# Mutating a helical minibinder against a DUF4833 domain-containing protein

The binder covered a mixed surface on its target, a DUF4833 domain-containing protein. This surface comprised a helix rich in aromatic residues, strands bearing aliphatic side chains and arginines, and a hydrophobic loop. All structures and binding outcomes described here were computed, not measured.

Target sequence: MPPTFSMPTKSLLFIVLTFALFATPVWAQTKDPSPINFPTPKNVDNMLFYLQRDPNTNTLIYALNLKENGNIDASSPIQVYWIRYGEQGQKKDLGYIQRKFAYGIDTKALGGDKYEFRFVSHKKLPFYLQRTHDNSYHASVTINNHTIKVNRLFVRIQGGSFWLPNVKYAEIEGIDEATGKPIVERVSVK

Starting binder, 63 residues: DEEIIEQVEKALEIIKKNDYDPALIFGFFFFLDYVLDNEDISEETYKKIEELVDENLGKYFDE

This is the structural model for those sequences.
């Protein structure tokens, strides 16, 4: 094995390069695997769905934006913000470039309290916001001929470099509207 | 801080060479989120990163 041991700075590069697998196997064989470290948001007002990105526990909340009178804010019907589970669980506004290029959405009113929205980073896939019979709102999307009441989006990374990770796919998790049963669909990010 | 800027520039060039592949853009922002959360970067460096991102991606996202 040629050594890739020659490191310019000791604290950062040493952890990344030396068969990081070694530390993992030793520890994993003595314990049950941890459950998924991704938190499920609880008690989040007006939440439609949330977005998580492997392996980061900081979570994006997509929530209905209501005026004081309880009606949807038609000019901005969905708000987006962080819950910083990787820190202390505080709410935080999105930074400019995160909103503009990654996690923000564009919304188009369709009338009757119905909206089409699209992620700025993936405009090929329309999502819909609409009211149901019970006066609640939900977000939906149709993937592979399944219309899903969306609960969670999960973006999985596999491979690539530290500076440009390879995003493998996104999972859309929710309830299949036709069957009422849980469903997870994969969609290519491309 | 110089190393971070260099890697941002390299990542943006790769994105551009691959016709703004959304998978690469998502991966780039996962890396940026990590850097901004975990690295002690100067305010000057943060502003430079924003400039580079806006300069290299802005027209594509705005049309």
């Amino acid at each position: 094995m040629p050594p890739t041991f020659s490191m310019p700075t000791k604290s950062l590069l040493f952890i990344v390069l030396t068969f990081a697998l070694f530390a993992t196997p030793v520890w994993a064989q003595t314990k049950d695997p941890s459950p998924i470290n991704f938190p499920t948001p609880k008690n989040v007002d007006n939440m439609l769905f949330y977005l998580q990105r492997d392996p980061n526990t900081n979570t994006l909340i997509y929530a209905l934006n209501l005026k004081e009178n309880g009606n949807i804010d038609a000019s901005s019907p969905i708000q987006v913000y962080w819950i910083r589970y990787g820190e202390q669980g505080q709410k935080k506004d999105l930074g400019y470039i995160q909103r503009k290029f990654a996690y923000g959405i564009d919304t188009k009113a369709l009338g009757g309290d119905k909206y089409e929205f699209r992620f700025v980073s993936h405009k090929k896939l329309p999502f819909y916001l609409q009211r149901t019979h019970d006066n609640s709102y939900h977000a939906s999307v149709t993937i592979n001929n399944h219309t899903i009441k969306v609960n969670r989006l999960f973006v999985r990374i596999q491979g690539g470099s530290f500076w440009l990770p390879n995003v493998k796919y996104a999972e859309i998790e929710g309830i299949d509207e036709a069957t009422g049963k849980p469903i997870v669909e994969r969609v290519s990010v491309k | 801080d110089e190393e971070i800027i260099e890697q941002v520039e390299k990542a943006l060039e790769i994105i551009k060479k691959n016709d703004y592949d959304p998978a690469l853009i998502f991966g780039f922002f996962f890396f940026l989120d990590y850097v901004l959360d975990n690295e002690d970067i100067s305010e000057e460096t943060y502003k430079k990163i924003e400039e580079l991102v806006d300069e290299n991606l802005g027209k594509y996202f705005d049309e």

The binder's second helix lay at the centre of the interface, with F30 against the target's strands and D33 paired with target R53. Its first helix met the target loop at W163 and L164, and its third ran along target Y96, I97, K100 and F101. Each variant was made from, and compared with, the best design up to that point, called the baseline.

## F28M/L32K/L57A

Binder F28 grazed the target's W163 loop, L32 brushed target I97, and L57 rested on target F101. The variant ranked far worse and could not be placed reliably on the target. A smaller side chain at 57 and a charge at 32 may have disturbed the interface or the binder's own core, but the mutations were not tested separately.

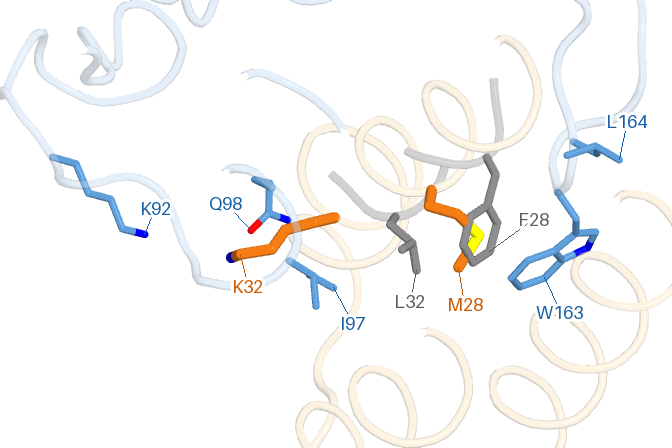
F28M and L32K near target I97, W163 and L164, with the variant overlaid on the earlier pose (old side chains gray, new ones orange, target residues blue). Dashes in these pictures mark polar contacts in a single prediction; the text goes by what most predictions agree on, which may be fewer bonds.

## A11H

A11, in the binder's first helix, made only glancing contact with target W163 and L164. With histidine there, predicted binding was essentially unchanged, and the mutation was not kept. H11 lay against W163 and hydrogen-bonded to its backbone, while binder F61 lost contact with target V120, perhaps offsetting the gain.

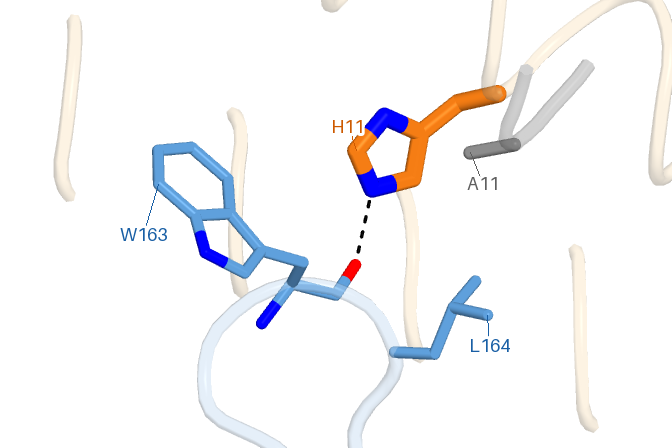
A11H beside target W163 and L164.

## F61Y

F61, in the binder's third helix, sat against target F101 and V120. The tyrosine variant ranked better and became the baseline. Its ring kept those contacts and it gained a hydrogen bond to the F101 backbone, a plausible benefit of the added hydroxyl. Contacts around binder F26 and F30 also rearranged and may have contributed.

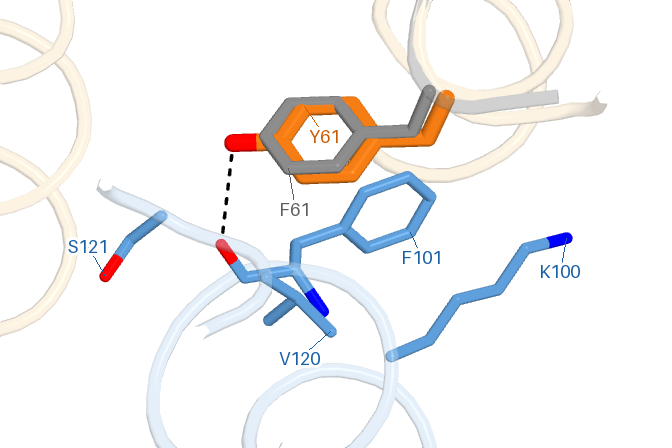
F61Y with target K100, F101, V120 and S121.

## D1N/F26L/F29I

In the binder's central helix, F26 touched target R53, Y103, V155 and V167, and F29 touched target I97, Q98, F101 and A102. Binder D1 had no lasting contact. Predicted binding improved, and all three mutations were carried forward.

The pose shifted, putting L26 on target A102, V167 and V189 and I29 on F101 and A102. N1 stayed free, and binder Y61 lost its hydrogen bond. Smaller hydrophobic side chains may have let the helix settle better, though no single mutation can take the credit.

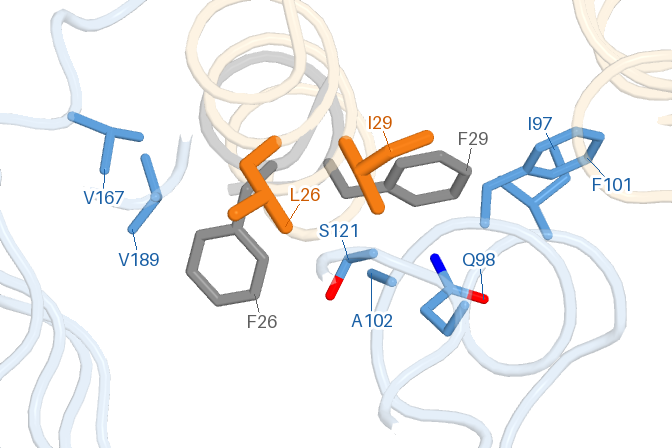
F26L and F29I among target F101, A102, V167 and V189.

## Q7D/L36F/E39M/V53T

Binder Q7 leaned on target W163, L36 skimmed target Q98, and V53 lay on target I97 and F101. E39, in a binder loop, had no steady partner. This variant outperformed the baseline in silico and replaced it.

D7 added a hydrogen bond to W163, F36 settled against Q98, T53 kept the valine's contacts, and M39 remained unengaged. The backbone of binder F30 also gained a hydrogen bond to target R53. The added polar bonds and fuller packing probably helped, but their contributions were not separated.

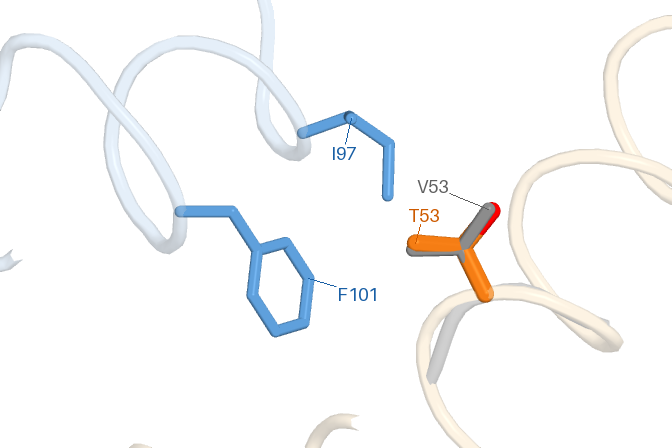
V53T beside target I97 and F101, with the old binder overlaid on the new pose.

## E63Q

E63, the binder's last residue, made no persistent contact with the target. Removing its charge left predicted affinity about the same, and the baseline stood. Q63 found no partner either, as might be expected at a loose chain end.

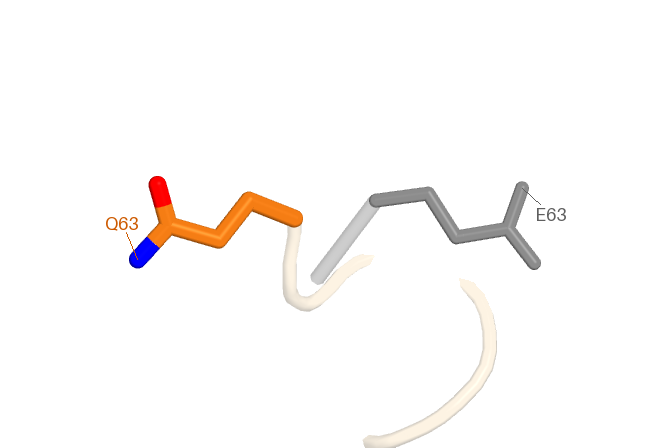
E63Q, with no target residue near enough to draw.

## F28M/I29T/G58A

Binder I29 was seated on target Q98, F101 and A102. Binder F28 only grazed target W163 and L164, as G58 did target K100 and F101. The variant was expected to be a far weaker binder.

T29 kept F101 and A102, M28 stayed marginal, and A58 had no stable contact. The hydrogen bonds from binder D7 to target W163 and from F30 to target R53 disappeared. A hydroxyl on a nonpolar patch, or altered packing within the binder, could have been responsible.

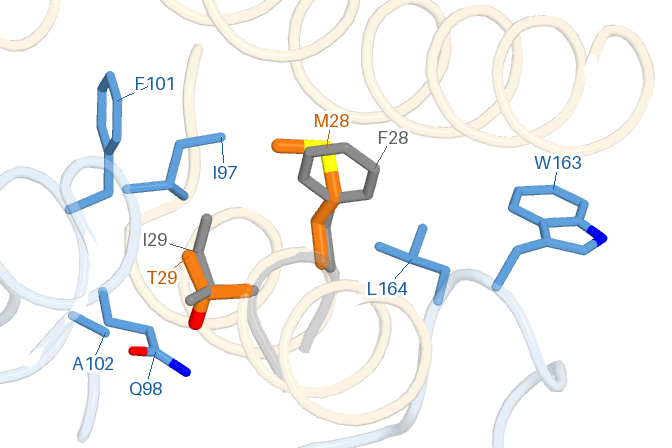
I29T and F28M near target F101, A102, W163 and L164.

## D33F

Binder D33 formed a salt bridge with target R53 and hydrogen bonds with target Q98 and Y103. This single mutation sharply reduced predicted binding, and no dependable pose emerged. Phenylalanine is bulkier and cannot replace a carboxylate's polar interactions, which suggests that those interactions anchored the central helix.

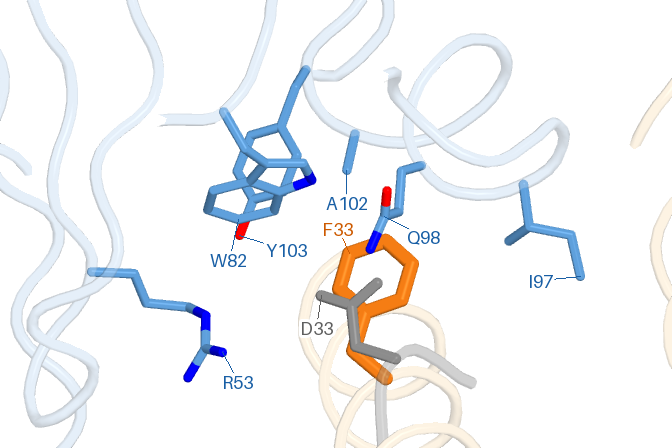
D33F among target R53, W82, Q98 and Y103.

## F28I/F30L/Y34I/D54N

Binder F30 nestled among target R53, Y103, V155, I157 and V167. At the target loop, binder Y34 touched F162 and F28 brushed W163 and L164, while binder D54 bonded to target Y96 and K100. The variant ranked far worse, and its position on the target was uncertain. Removing three aromatic rings and a charge may have cost both packing and a salt bridge, but the main cause is unknown.

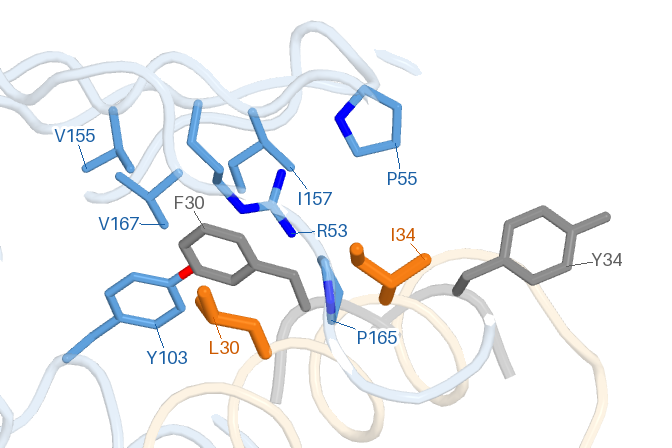
F30L and Y34I with target R53, Y103, I157 and V167.

## L26Q/F31I/T53A

Binder L26 contacted target A102 and V167, F31 lay on target F162 and W163, and T53 met target I97 and F101. Predicted affinity was much lower.

Q26 left the leucine's partners for target S121 and a hydrogen bond to the F101 backbone. I31 still reached the loop, A53 lost I97, and the salt bridge from binder D62 to target K100 broke. The new hydrogen bond apparently could not make up for these losses.

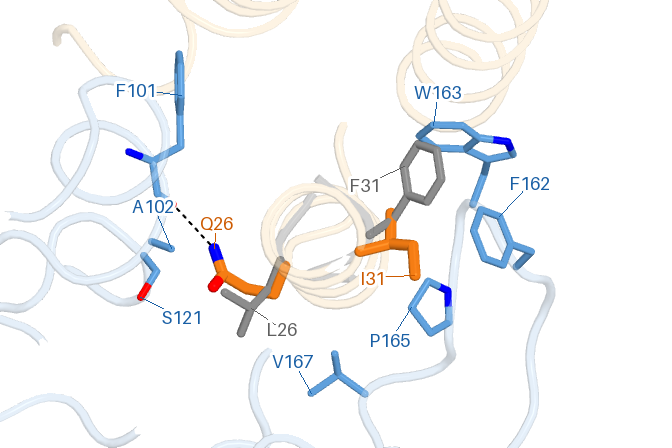
L26Q and F31I with target F101, S121, F162 and W163.

## L12I/I14V/T53Q/D54E

In the binder's first helix, L12 had no regular target contact and I14 touched target L164. In its third, T53 rested on target I97 and F101, and D54 bonded to target Y96 and K100. The variant underperformed in silico by a wide margin.

V14 kept L164 and I12 stayed off the target, but Q53 lost I97, E54 merely grazed F101, and binder L57 came away from F101. The third helix seemed to have lost its seating, although no one mutation could be blamed.

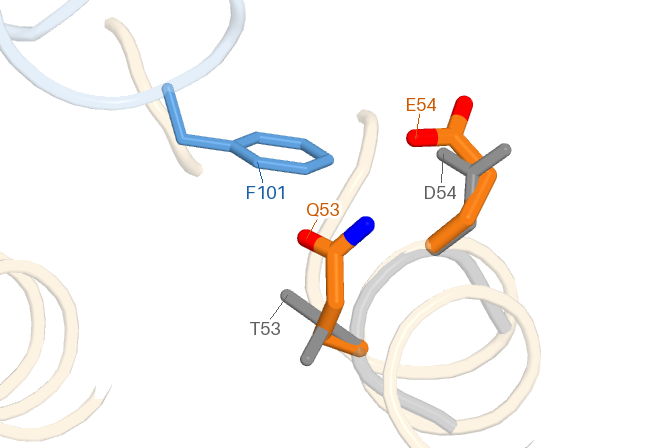
D54E and T53Q near target F101, with the old binder overlaid on the new pose.

## D7V/F31L/Y34I/T53Y

Binder D7 hydrogen-bonded to target W163, F31 and Y34 together covered target F162 and W163, and T53 touched target I97 and F101. The variant ranked worse.

In a shifted pose, V7 reached the target's S11, L12 and I15 as well as W163. L31 and I34 left F162 and met target F19, while Y53 kept the threonine's partners. The binder's first helix also lost its contacts with target L164, so a looser hold on the loop may have outweighed the new packing.

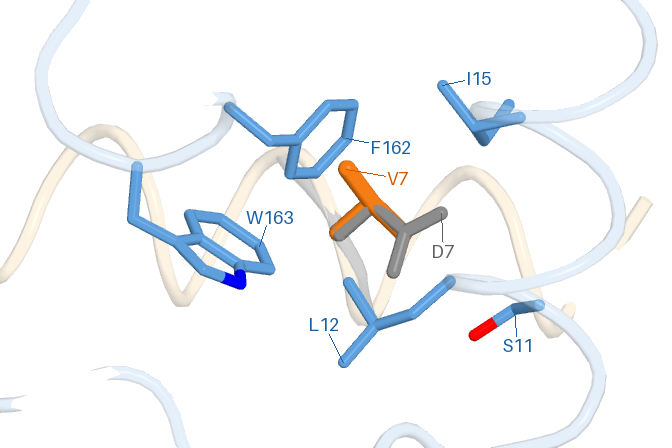
D7V with target S11, L12, I15 and W163, the old binder being overlaid on the new pose.

## F30Q

Binder F30 lay against target R53, Y103, V155, I157 and V167, with its backbone hydrogen-bonded to R53. Glutamine reduced predicted binding. Q30 touched only R53 and I157 and lacked the backbone bond, probably because a slim polar side chain fills this largely hydrophobic site poorly.

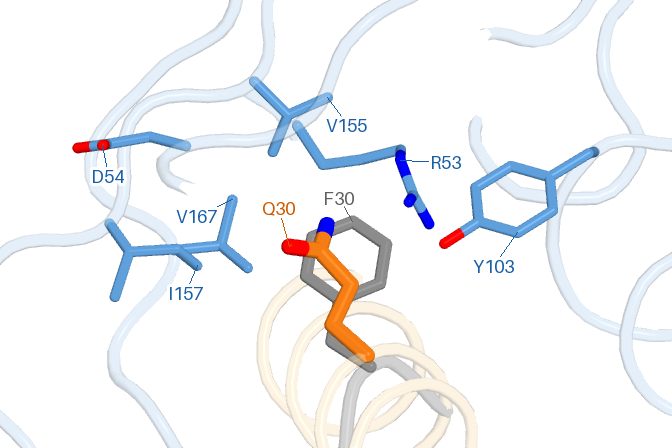
F30Q among target R53, Y103, V155, I157 and V167.

## I25R

I25, in the binder's central helix, had no steady contact with the target. The arginine variant was expected to be a stronger binder and became the baseline. R25 had no stable partner either, though binder I29 and F36 both gained contact with target I97. The effect may have been indirect, since the residue's own contacts do not explain it.

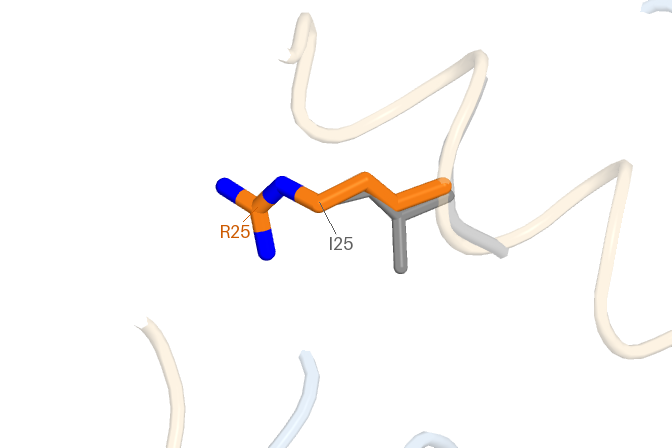
I25R, with no target residue close enough to show.

## D21N/A23S/F36H/Y61R

Binder D21 formed a salt bridge with target K190, and A23 lightly touched target V167, V189 and K190. Binder F36 lay on target I97 and Q98, and Y61 on target K100, F101 and V120. Predicted affinity fell steeply.

S23 hydrogen-bonded to the V167 backbone, but N21 and H36 disengaged. R61 kept F101 while bringing its positive charge near target K123, and binder D62 lost its pairing with K100. Lost salt bridges, lost packing and repulsion probably acted together.

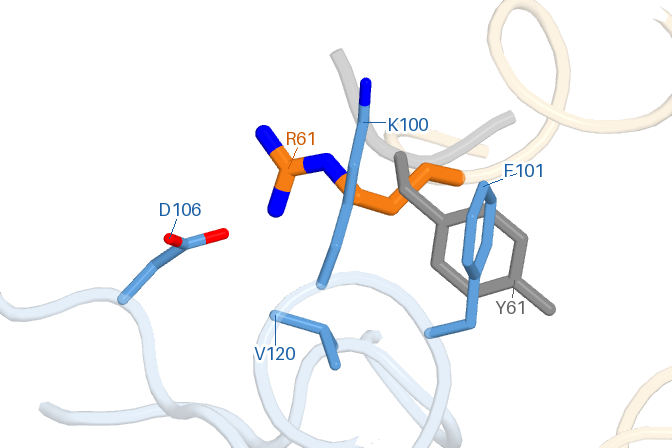
Y61R near target K100, F101, D106 and V120, with the old binder overlaid on the new pose.

## A23L

Binder A23 sat just within reach of target V167, V189 and K190. The leucine variant ranked about the same and was not adopted. L23 made fuller contact with V167 and V189, but binder P22 lost K190, suggesting an even trade at the edge of the interface.

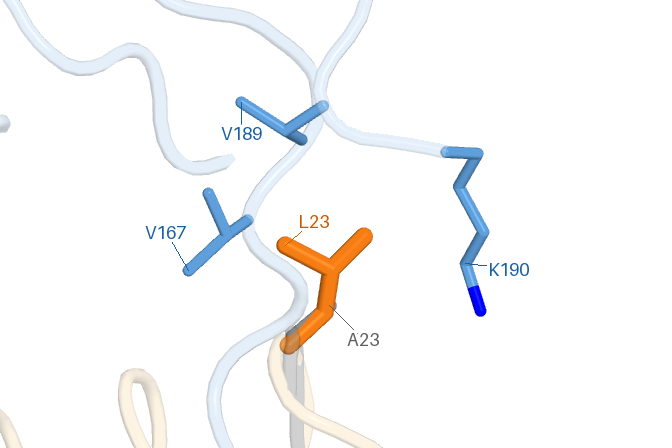
A23L beside target V167, V189 and K190.

## D54E

Binder D54 touched and hydrogen-bonded to target Y96 and formed a salt bridge with target K100. Predicted binding was about unchanged, so aspartate stayed. The longer E54 preserved the hydrogen bond and the salt bridge, although binder E50 lost contact with Y96. D54E alone was therefore unlikely to explain the large drop with L12I/I14V/T53Q/D54E.

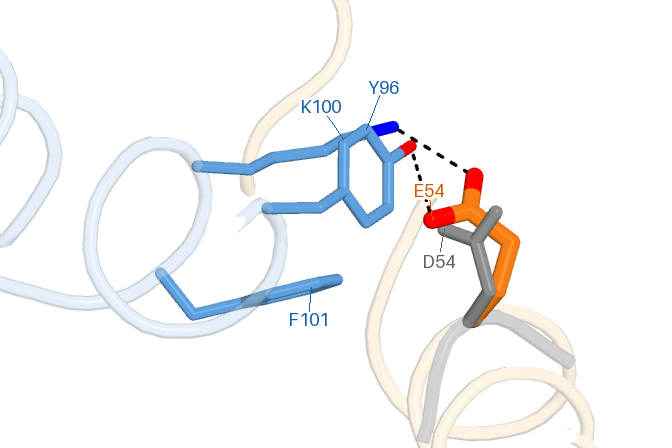
D54E with target Y96, K100 and F101.

## D1N/Q7D/I25R/F26L/F29I/L36F/E39M/V53T/F61Y

The best design was the baseline established by I25R, which carried these nine mutations. It ranked far better than the starting binder, and its interface was predicted with confidence.

Final sequence: NEEIIEDVEKALEIIKKNDYDPALRLGFIFFLDYVFDNMDISEETYKKIEELTDENLGKYYDE

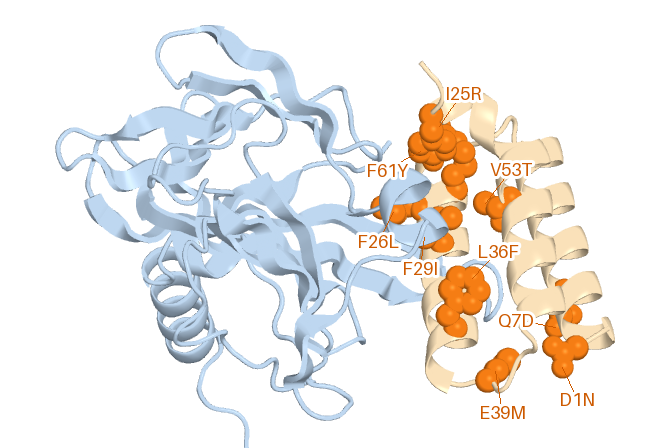
The final complex, with the target pale blue, the binder pale orange and side chains that differ from the start as orange spheres.

## What the target wants from a binder

The predictions favored a central helix with aspartate at 33, facing target R53, Q98 and Y103, and phenylalanine at 30, against the target's hydrophobic strands. Single mutations supported both choices. Evidence from combined mutations pointed to medium aliphatic side chains at binder positions 26 and 29 and aromatic rings at 31, 34 and 36.

On the flanks, the preferred design held target W163 with binder D7 and target L164 with nonpolar residues at 11, 14 and 15. Along the target helix, it placed threonine at 53, leucine at 57 and tyrosine at 61, with either acid tolerated at 54. Binder D21, D37 and D62 paired with target K190, R84 and K100, respectively. Arginine was favored over isoleucine at 25 despite having no steady target contact.

The predictions argued against a bulky nonpolar residue at 33 and a polar one at 30. Less conclusively, they disfavored polar residues at 26 and 29, a positive charge at 61, and replacing binder F28, which was changed only in combinations that ranked far worse. Extra contacts at 11 or 23 were not enough to improve predicted binding.